# Shaping a minibinder against a Nostocales S1 peptidase

The target is a peptidase S1 domain-containing protein from Nostocales, and the sequence may represent one domain of it. The site is a largely hydrophobic surface of strands, bordered by loops that carry both nonpolar and charged side chains.

Target sequence: MTTLLESSVVRIYSNSGKVVGAGFLVSQQYILTCAHVVADALGIARNTAEMPDAKLRLDFPLLAAKEFFTAQVVFWRPVNPDELAEDIAGLKLESSPPDAAQPAKLVLK

Starting minibinder, 81 residues: DSEFLEALVNELLSSDLGKKIKKKYKGNGSSIVIAIAINKIKSISSKSEAKEFKDKMALLFEDGDKSDLKIFEELFDEVFN

The predicted pose of the binder on its target:
């Protein structure tokens, strides 16, 4: 049985096709993940300061495994030990997610 | 384009869970994504459903960076114990 939590989970792949990490759909177009996951996917240093101009492959493994989507990096807070950075990246899907995908609804109190 | 994400990230970081994670892990890179996952699990009323989701997320983290798995499991246990 697929829950709302399962419908927001994405699996992020490296350019060579290896799984590097996970993320969450937070709107119809946007995914949050770790900046180090994106860095590993692109084969760049985890502390890369400038936002990569790059695209990543992903799927929704709990909904439709191996149905691949492409997303562009659009938000970048990299690992930075001097500033205690949050290690956060945002991705924007280039196409609509699966019909069954539902953005994570966050309780922020 | 990224204003939505910036607002959401700032809300997550200012939340009680976000502050706890940053303090406990001192800027460990995985913590905000794990905070999102744990926050979602808190919305589940069924312990069996929450454990099922925990187990599925653990498999996804196992394919990636295993330090993220350790952090996720510690935070899950802390929240639900």
């Amino acid at each position: 049985m697929t829950t709302l939590l399962e419908s927001s989970v994405v699996r992020i792949y490296s350019n060579s096709g290896k799984v590097v990490g996970a993320g969450f759909l937070v709107s119809q177009q946007y995914i949050l993940t770790c900046a180090h996951v994106v860095a590993d996917a692109l084969g760049i240093a985890r502390n890369t300061a400038e936002m990569p101009d790059a695209k990543l492959r992903l799927d929704f493994p709990l909904l439709a495994a191996k149905e691949f989507f492409t997303a562009q990096v659009v938000f970048w807070r990299p690992v930075n030990p001097d500033e205690l950075a949050e290690d956060i990246a945002g991705l924007k899907l280039e196409s609509s997610p699966p019909d069954a995908a539902q953005p994570a609804k966050l309780v922020l109190k | 384009d990224s204003e939505f994400l910036e607002a959401l990230v700032n809300e997550l970081l200012s939340s009680d869970l976000g502050k706890k994670i940053k303090k406990k892990y001192k800027g460990n890179g995985s913590s905000i994504v794990i905070a999102i996952a744990i926050n979602k699990i808190k919305s589940i009323s069924s312990k069996s459903e929450a454990k099922e989701f925990k187990d599925k997320m653990a498999l996804l983290f196992e394919d990636g960076d295993k330090s993220d798995l350790k952090i996720f499991e510690e935070l899950f246990d802390e929240v639900f114990n």

All structures and binding outcomes here are computed predictions, and none comes from an experiment. Each step makes replacements in the binder's parent sequence, meaning the best design so far. Target residues are always labelled as such.

## Step 1: V33A and E52P

Problem: V33 in helix 3 rests against target F24, T33 and C34, while E52 in helix 4 lies near the like-charged target E6. What do V33A and E52P do?

Solution: They are predicted to be harmful, and the parent sequence stays. No reliable binding arrangement emerges. Alanine may sacrifice packing, and proline may disrupt the helix.

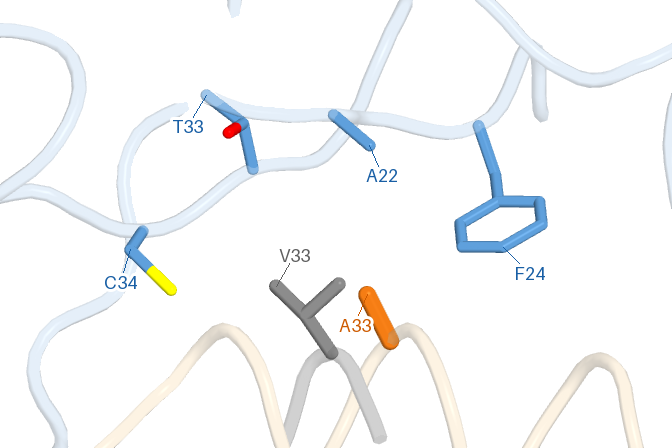
V33A, with the old side chain gray, the new one orange, and target A22, F24, T33 and C34 blue. Each close-up shows one of several predicted models, with close polar atoms joined by dashes; a bond that most other predictions lack is treated as absent in the text.

## Step 2: D1S and K40V

Problem: D1 makes a backbone hydrogen bond to target Y30, and K40 in helix 3 contacts target L5 and A104. How do D1S and K40V fare?

Solution: The pair is predicted to be harmless, but is not adopted. S1 loses the bond, while V40 keeps lysine's partners and adds target L106. Lysine's charge may be dispensable here.

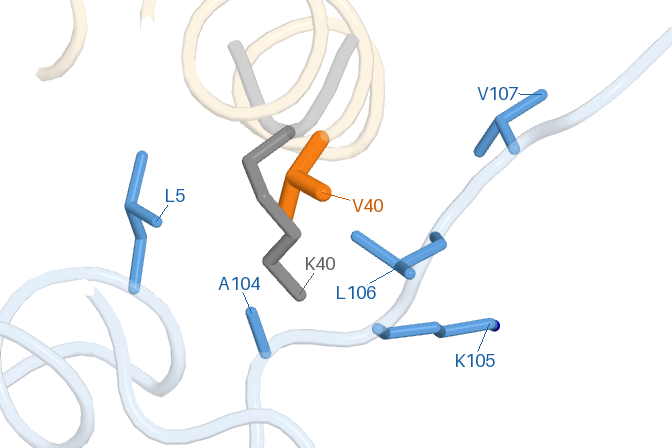
K40V beside target L5, A104 and L106.

## Step 3: I41Y and D65E

Problem: I41 in helix 3 grazes target L5, and loop residue D65 forms a salt bridge with target R46. What follows from I41Y and D65E?

Solution: The variant underperforms in silico and is dropped. It cannot be placed on the target with confidence, so contacts offer no explanation.

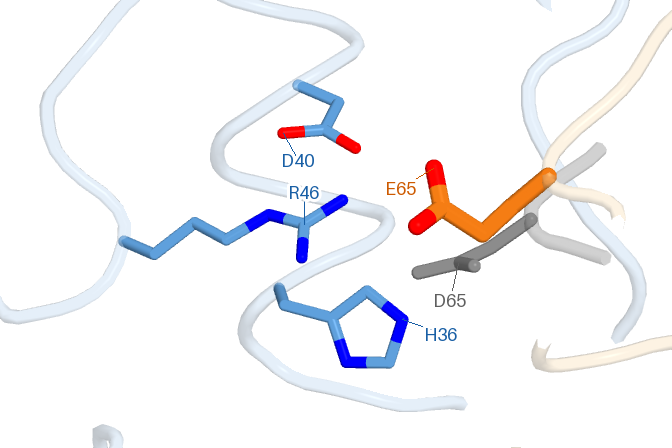
D65E near target H36, D40 and R46.

## Step 4: G27D and L60Y

Problem: Loop residue G27 brushes target A85, and L60 in helix 4 leans on target P61. How do G27D and L60Y affect the design?

Solution: A predicted loss leaves the parent sequence in place. The binding geometry becomes uncertain, perhaps because tyrosine is too bulky or the loop needs glycine's flexibility.

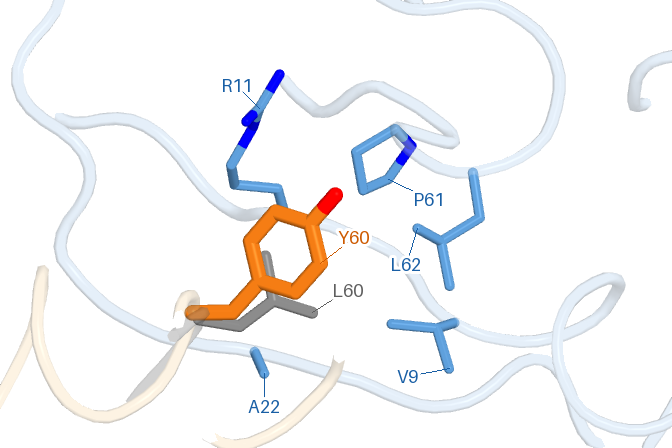
L60Y among target V9, A22, P61 and L62.

## Step 5: F53R and D68A

Problem: F53 in helix 4 contacts target L5, E6, V9 and F24, while D68 in helix 5 hydrogen-bonds to target H36. What happens with F53R and D68A?

Solution: Predicted affinity is about the same, and neither is kept. R53 retains target L5 and bonds to the backbone of target T2. A68 loses contact, but D65 switches from target R46 to target H36, which may compensate.

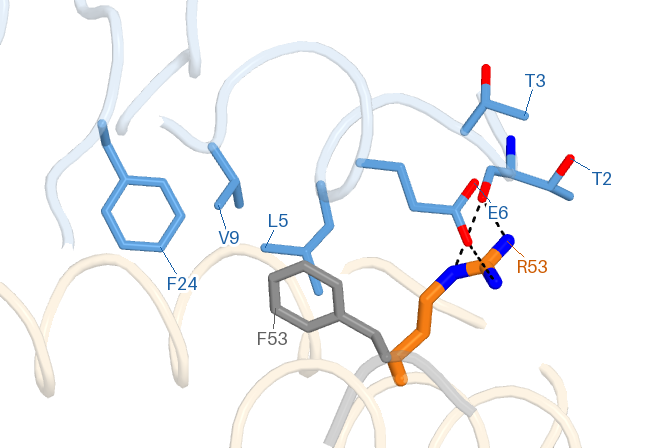
F53R with target T2, L5, V9 and F24.

## Step 6: S31N and S43Q

Problem: Loop residue S31 has no stable partner, and S43 in helix 3 only skims target V107. What do S31N and S43Q change?

Solution: The modelled interface improves, and both enter the parent sequence. N31 lightly touches target C34 and H36. Q43 lies against target V107 and hydrogen-bonds to the backbone of target K105, plausibly thanks to its longer reach. Binder E6 also gains a salt bridge with target R77, and the contributions cannot be separated.

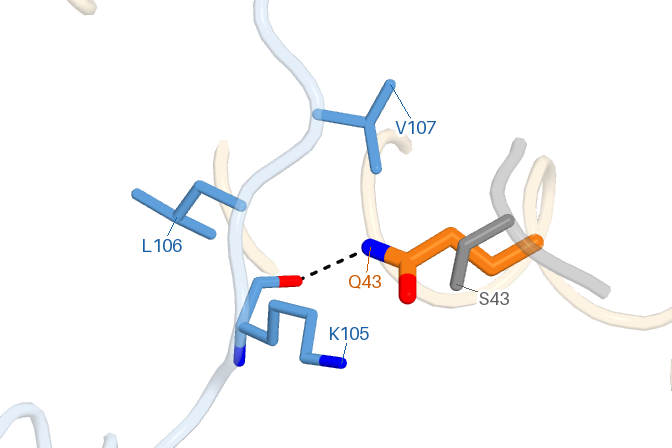
S43Q alongside target K105, L106 and V107.

## Step 7: K42E and D63E

Problem: K42 in helix 3 makes no lasting target contact, while D63 in helix 4 touches target V19. How do K42E and D63E perform?

Solution: Predicted affinity is higher, so both are carried forward. E42 stays off the interface, while E63 keeps target V19 and forms a salt bridge with target R11, which glutamate's extra length may allow. Elsewhere, N10 bonds to target R77, and L12 and S15 gain contact with target L108.

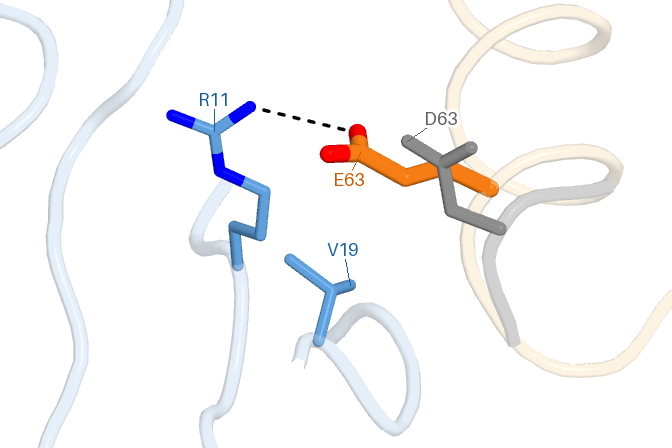
D63E with target R11 and V19.

## Step 8: A37Y and N39I

Problem: In helix 3, A37 meets target F24, while N39 contacts target L106 and hydrogen-bonds to the backbone of target V107. What comes of A37Y and N39I?

Solution: The predicted loss is large, and the pair is discarded. Y37 still meets target F24, and I39 touches target V107 but its side chain cannot hydrogen-bond. The missing bond, crowding by tyrosine, or both may be responsible.

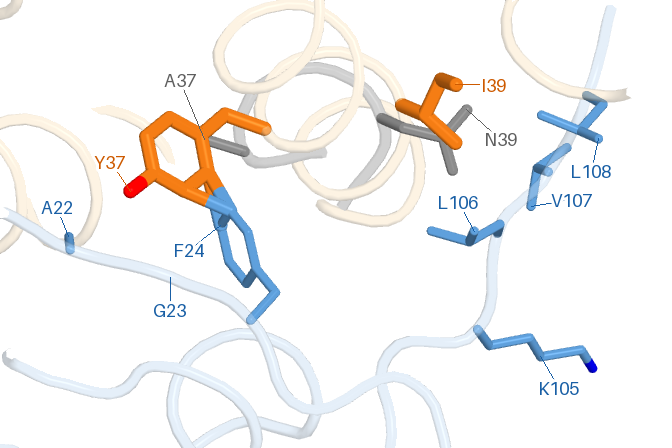
N39I and A37Y near target F24, L106 and V107.

## Step 9: I36Q and D65S

Problem: I36 in helix 3 sits among target F24, L32 and L106, and loop residue D65 pairs with target R46. How does the design respond to I36Q and D65S?

Solution: The modelled interface deteriorates sharply, and the parent sequence stands. Q36 only grazes target L106, and S65 loses the salt bridge. A polar amide probably suits this hydrophobic patch poorly, although the replacements are not tested apart.

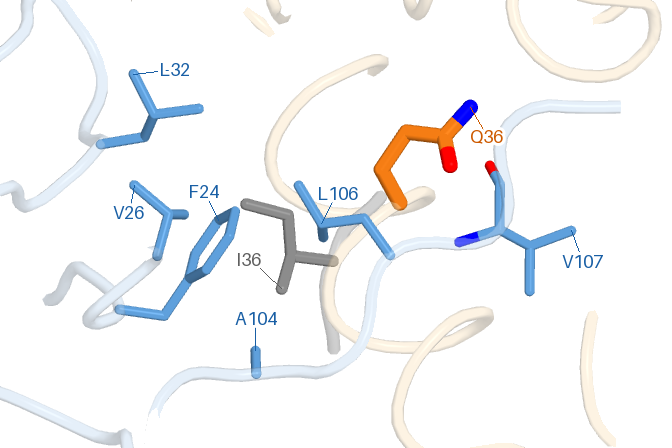
I36Q facing target F24, L32 and L106.

## Step 10: I44M and G64S

Problem: Loop residue I44 contacts target L5, and G64 in helix 4 brushes target V19, V20 and G21. What is the effect of I44M and G64S?

Solution: The variant outperforms in silico and becomes the parent sequence. M44 keeps target L5, and S64 brushes target V20 and G21. L60 gains target A22, while E63 loses its salt bridge and D1 its hydrogen bond. These contacts do not clearly explain the gain.

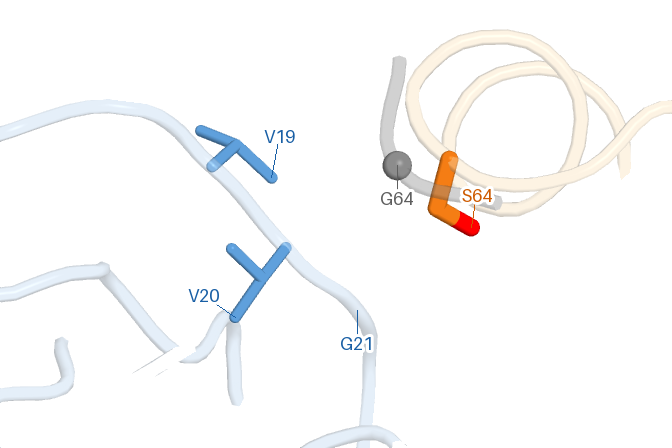
G64S next to target V19, V20 and G21.

## Step 11: L5F and L13R

Problem: In helix 1, binder L5 nestles against target Y30, L32, F75 and G90, and L13 against target I88. How do L5F and L13R turn out?

Solution: Predicted affinity is lower, and neither is retained. F5 adds target V74 and R13 moves to target A85, but binder V9 loses target F75 and I32 loses target I88. The larger side chains may disturb neighbouring packing.

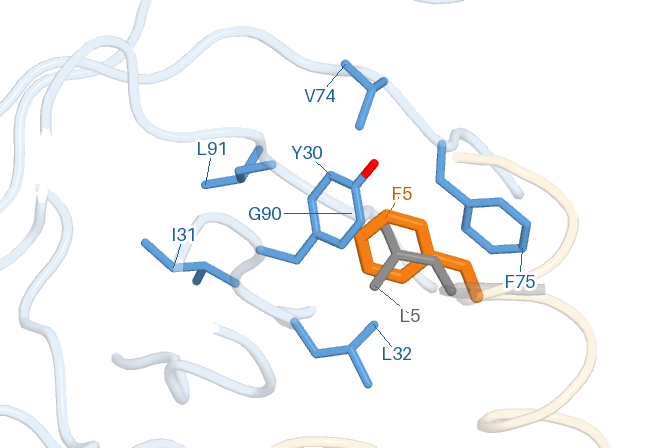
L5F among target Y30, L32, V74 and F75.

## Step 12: L13R and L60I

Problem: L13 contacts target I88, and L60 now rests on target A22. What if L13R comes with L60I?

Solution: The prediction is essentially unchanged, and the parent sequence stays. R13 touches target A85 and forms a salt bridge with target E86, while I60 contacts target R11 and A22. This hints, without proof, that L5F drives the loss in step 11.

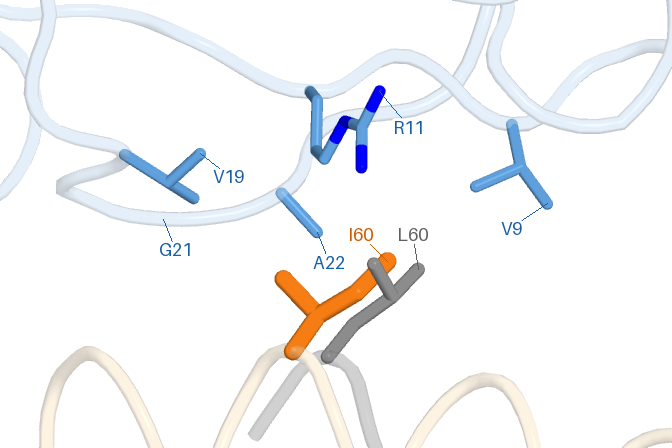
L60I near target R11 and A22.

## Step 13: L12H and G27L

Problem: L12 in helix 1 lies against target L108, and loop residue G27 skims target L84. What do L12H and G27L bring?

Solution: They bring a predicted loss and are set aside. H12 makes only glancing contact with target I88 and L108, and L27 finds no stable partner. Binder V9 and I36 both lose target L32, suggesting that the hydrophobic centre loosens.

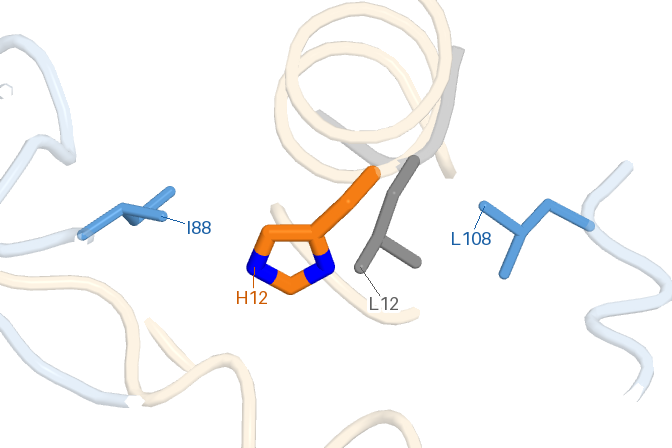
L12H with target I88 and L108.

## Step 14: G29L and I32A

Problem: Loop residue G29 grazes target L84 and A85, while I32 in helix 3 covers target T33, C34 and I88. Where do G29L and I32A lead?

Solution: The variant underperforms badly in silico and is rejected. L29 reaches target V79 and D87, but A32 retains only target I88. The new loop contacts probably cannot offset the loss of isoleucine's bulk or glycine's flexibility.

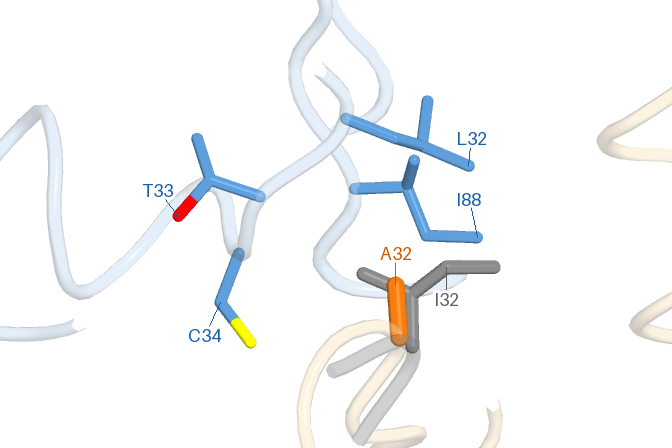
I32A facing target T33, C34 and I88.

## Step 15: D1V and L60V

Problem: Terminal D1 now only brushes target Y30, and L60 contacts target A22. How do D1V and L60V compare with the parent sequence?

Solution: They are predicted to be harmful and are not kept. V1 has no lasting contact, while V60 touches target G21 and A22. The contacts leave the cause unclear.

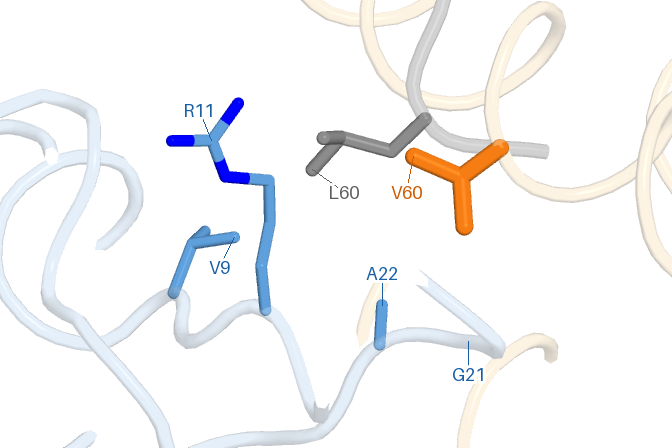
L60V beside target G21 and A22.

## Step 16: V9I and E11R

Problem: In helix 1, binder V9 meets target L32, F75 and I88, and E11 meets target L108. What results from V9I and E11R?

Solution: The pair is neutral in silico, so the parent sequence remains. Both positions keep their partners, suggesting that position 9 accepts a slightly larger hydrophobe and position 11 tolerates either charge.

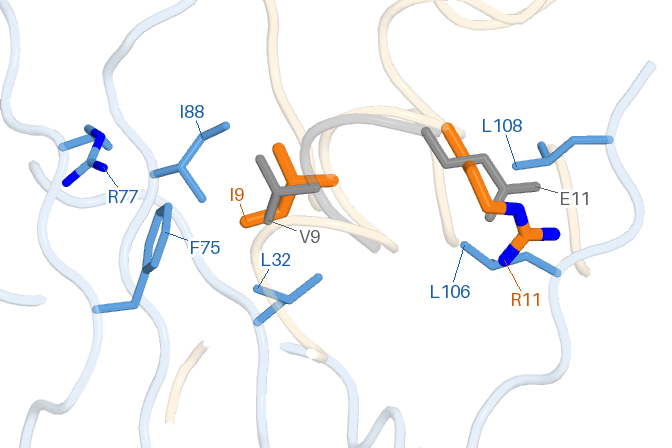
V9I and E11R with target L32, F75, I88 and L108.

## Step 17: L5E and L13K

Problem: Binder L5 contacts target Y30, L32, F75 and G90, and L13 contacts target I88. What happens under L5E and L13K?

Solution: Predicted affinity is far lower, and the variant is dropped. The binder shifts, leaving E5 against target S27 and Y30, while K13 meets target F75 and makes a backbone hydrogen bond to target R77. The cost of burying glutamate among nonpolar residues may drive the rearrangement.

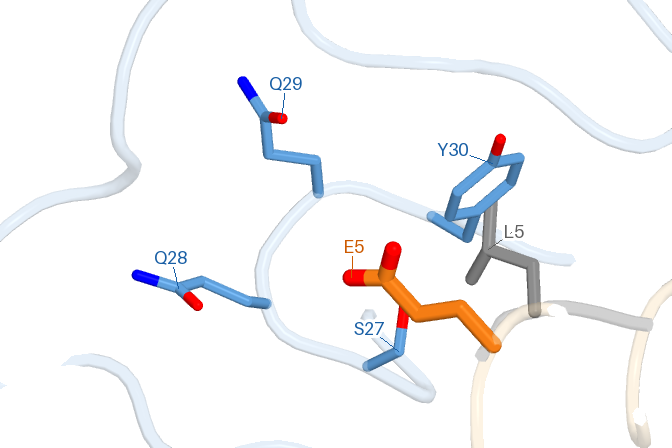
L5E near target S27 and Y30, with the old binder overlaid on the new pose.

## Step 18: G29P and I36V

Problem: G29 lightly touches target L84 and A85, and I36 sits against target F24, L32 and L106. How do G29P and I36V fare?

Solution: The modelled interface deteriorates, and neither is adopted. P29 contacts target V79 and D87, while V36 keeps target F24 and L106 but loses target L32. Valine may be too short, or proline may constrain the loop.

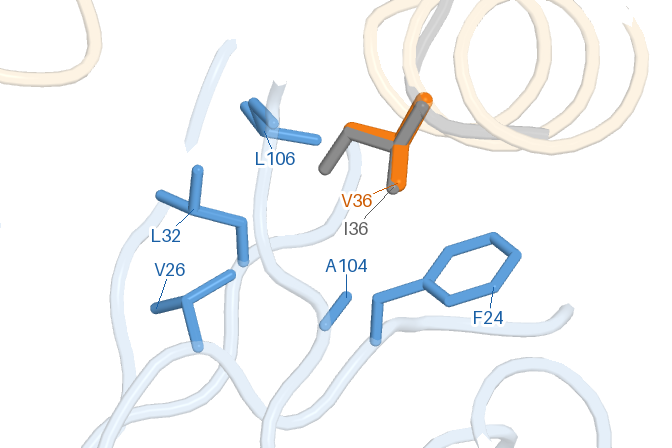
I36V facing target F24, L32 and L106.

## The final design

The best design comes from step 10 and carries S31N, K42E, S43Q, I44M, D63E and G64S. It far outperforms the start in silico, and its interface is predicted with confidence.

Final sequence: DSEFLEALVNELLSSDLGKKIKKKYKGNGSNIVIAIAINKIEQMSSKSEAKEFKDKMALLFEESDKSDLKIFEELFDEVFN

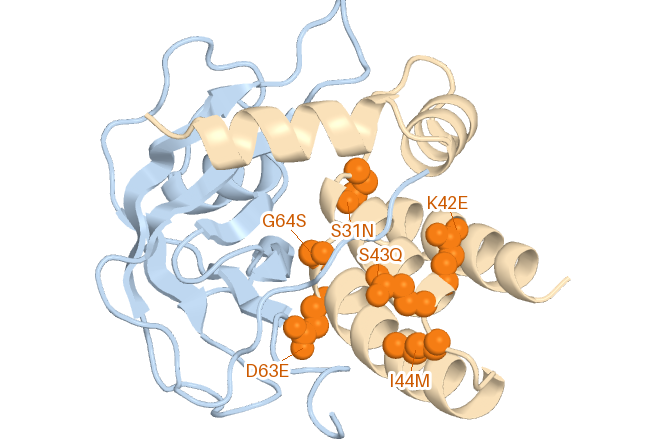
The final complex, with the target pale blue, the binder pale orange, and side chains that differ from the start as orange spheres.

## What this target wants from a binder

The predictions favor a closely fitted hydrophobic centre. Binder F4, L5, L8 and V9 cover target V26, Y30, L32 and F75, with L12 against target L108. Binder I32, V33, I36 and A37 cover the region around target F24, T33, I88 and L106. Medium-sized aliphatic side chains appear to suit positions 5, 9, 12, 32 and 36, with leucine or isoleucine at 60.

At the rim, the predictions favor polar side chains that reach a partner: N39 and Q43 bond to the backbone of target V107 and K105 respectively, and binder E6 and N10 engage target R77. Binder positions 11, 40 and 53 look more permissive.

Because replacements come in pairs, individual preferences remain inferences. Designs fare better in silico when they avoid polar or charged groups in the hydrophobic centre, smaller side chains at binder positions 32, 33 and 36, aromatic rings at 5, 37 and 60, and replacement of the loop glycines G27 and G29.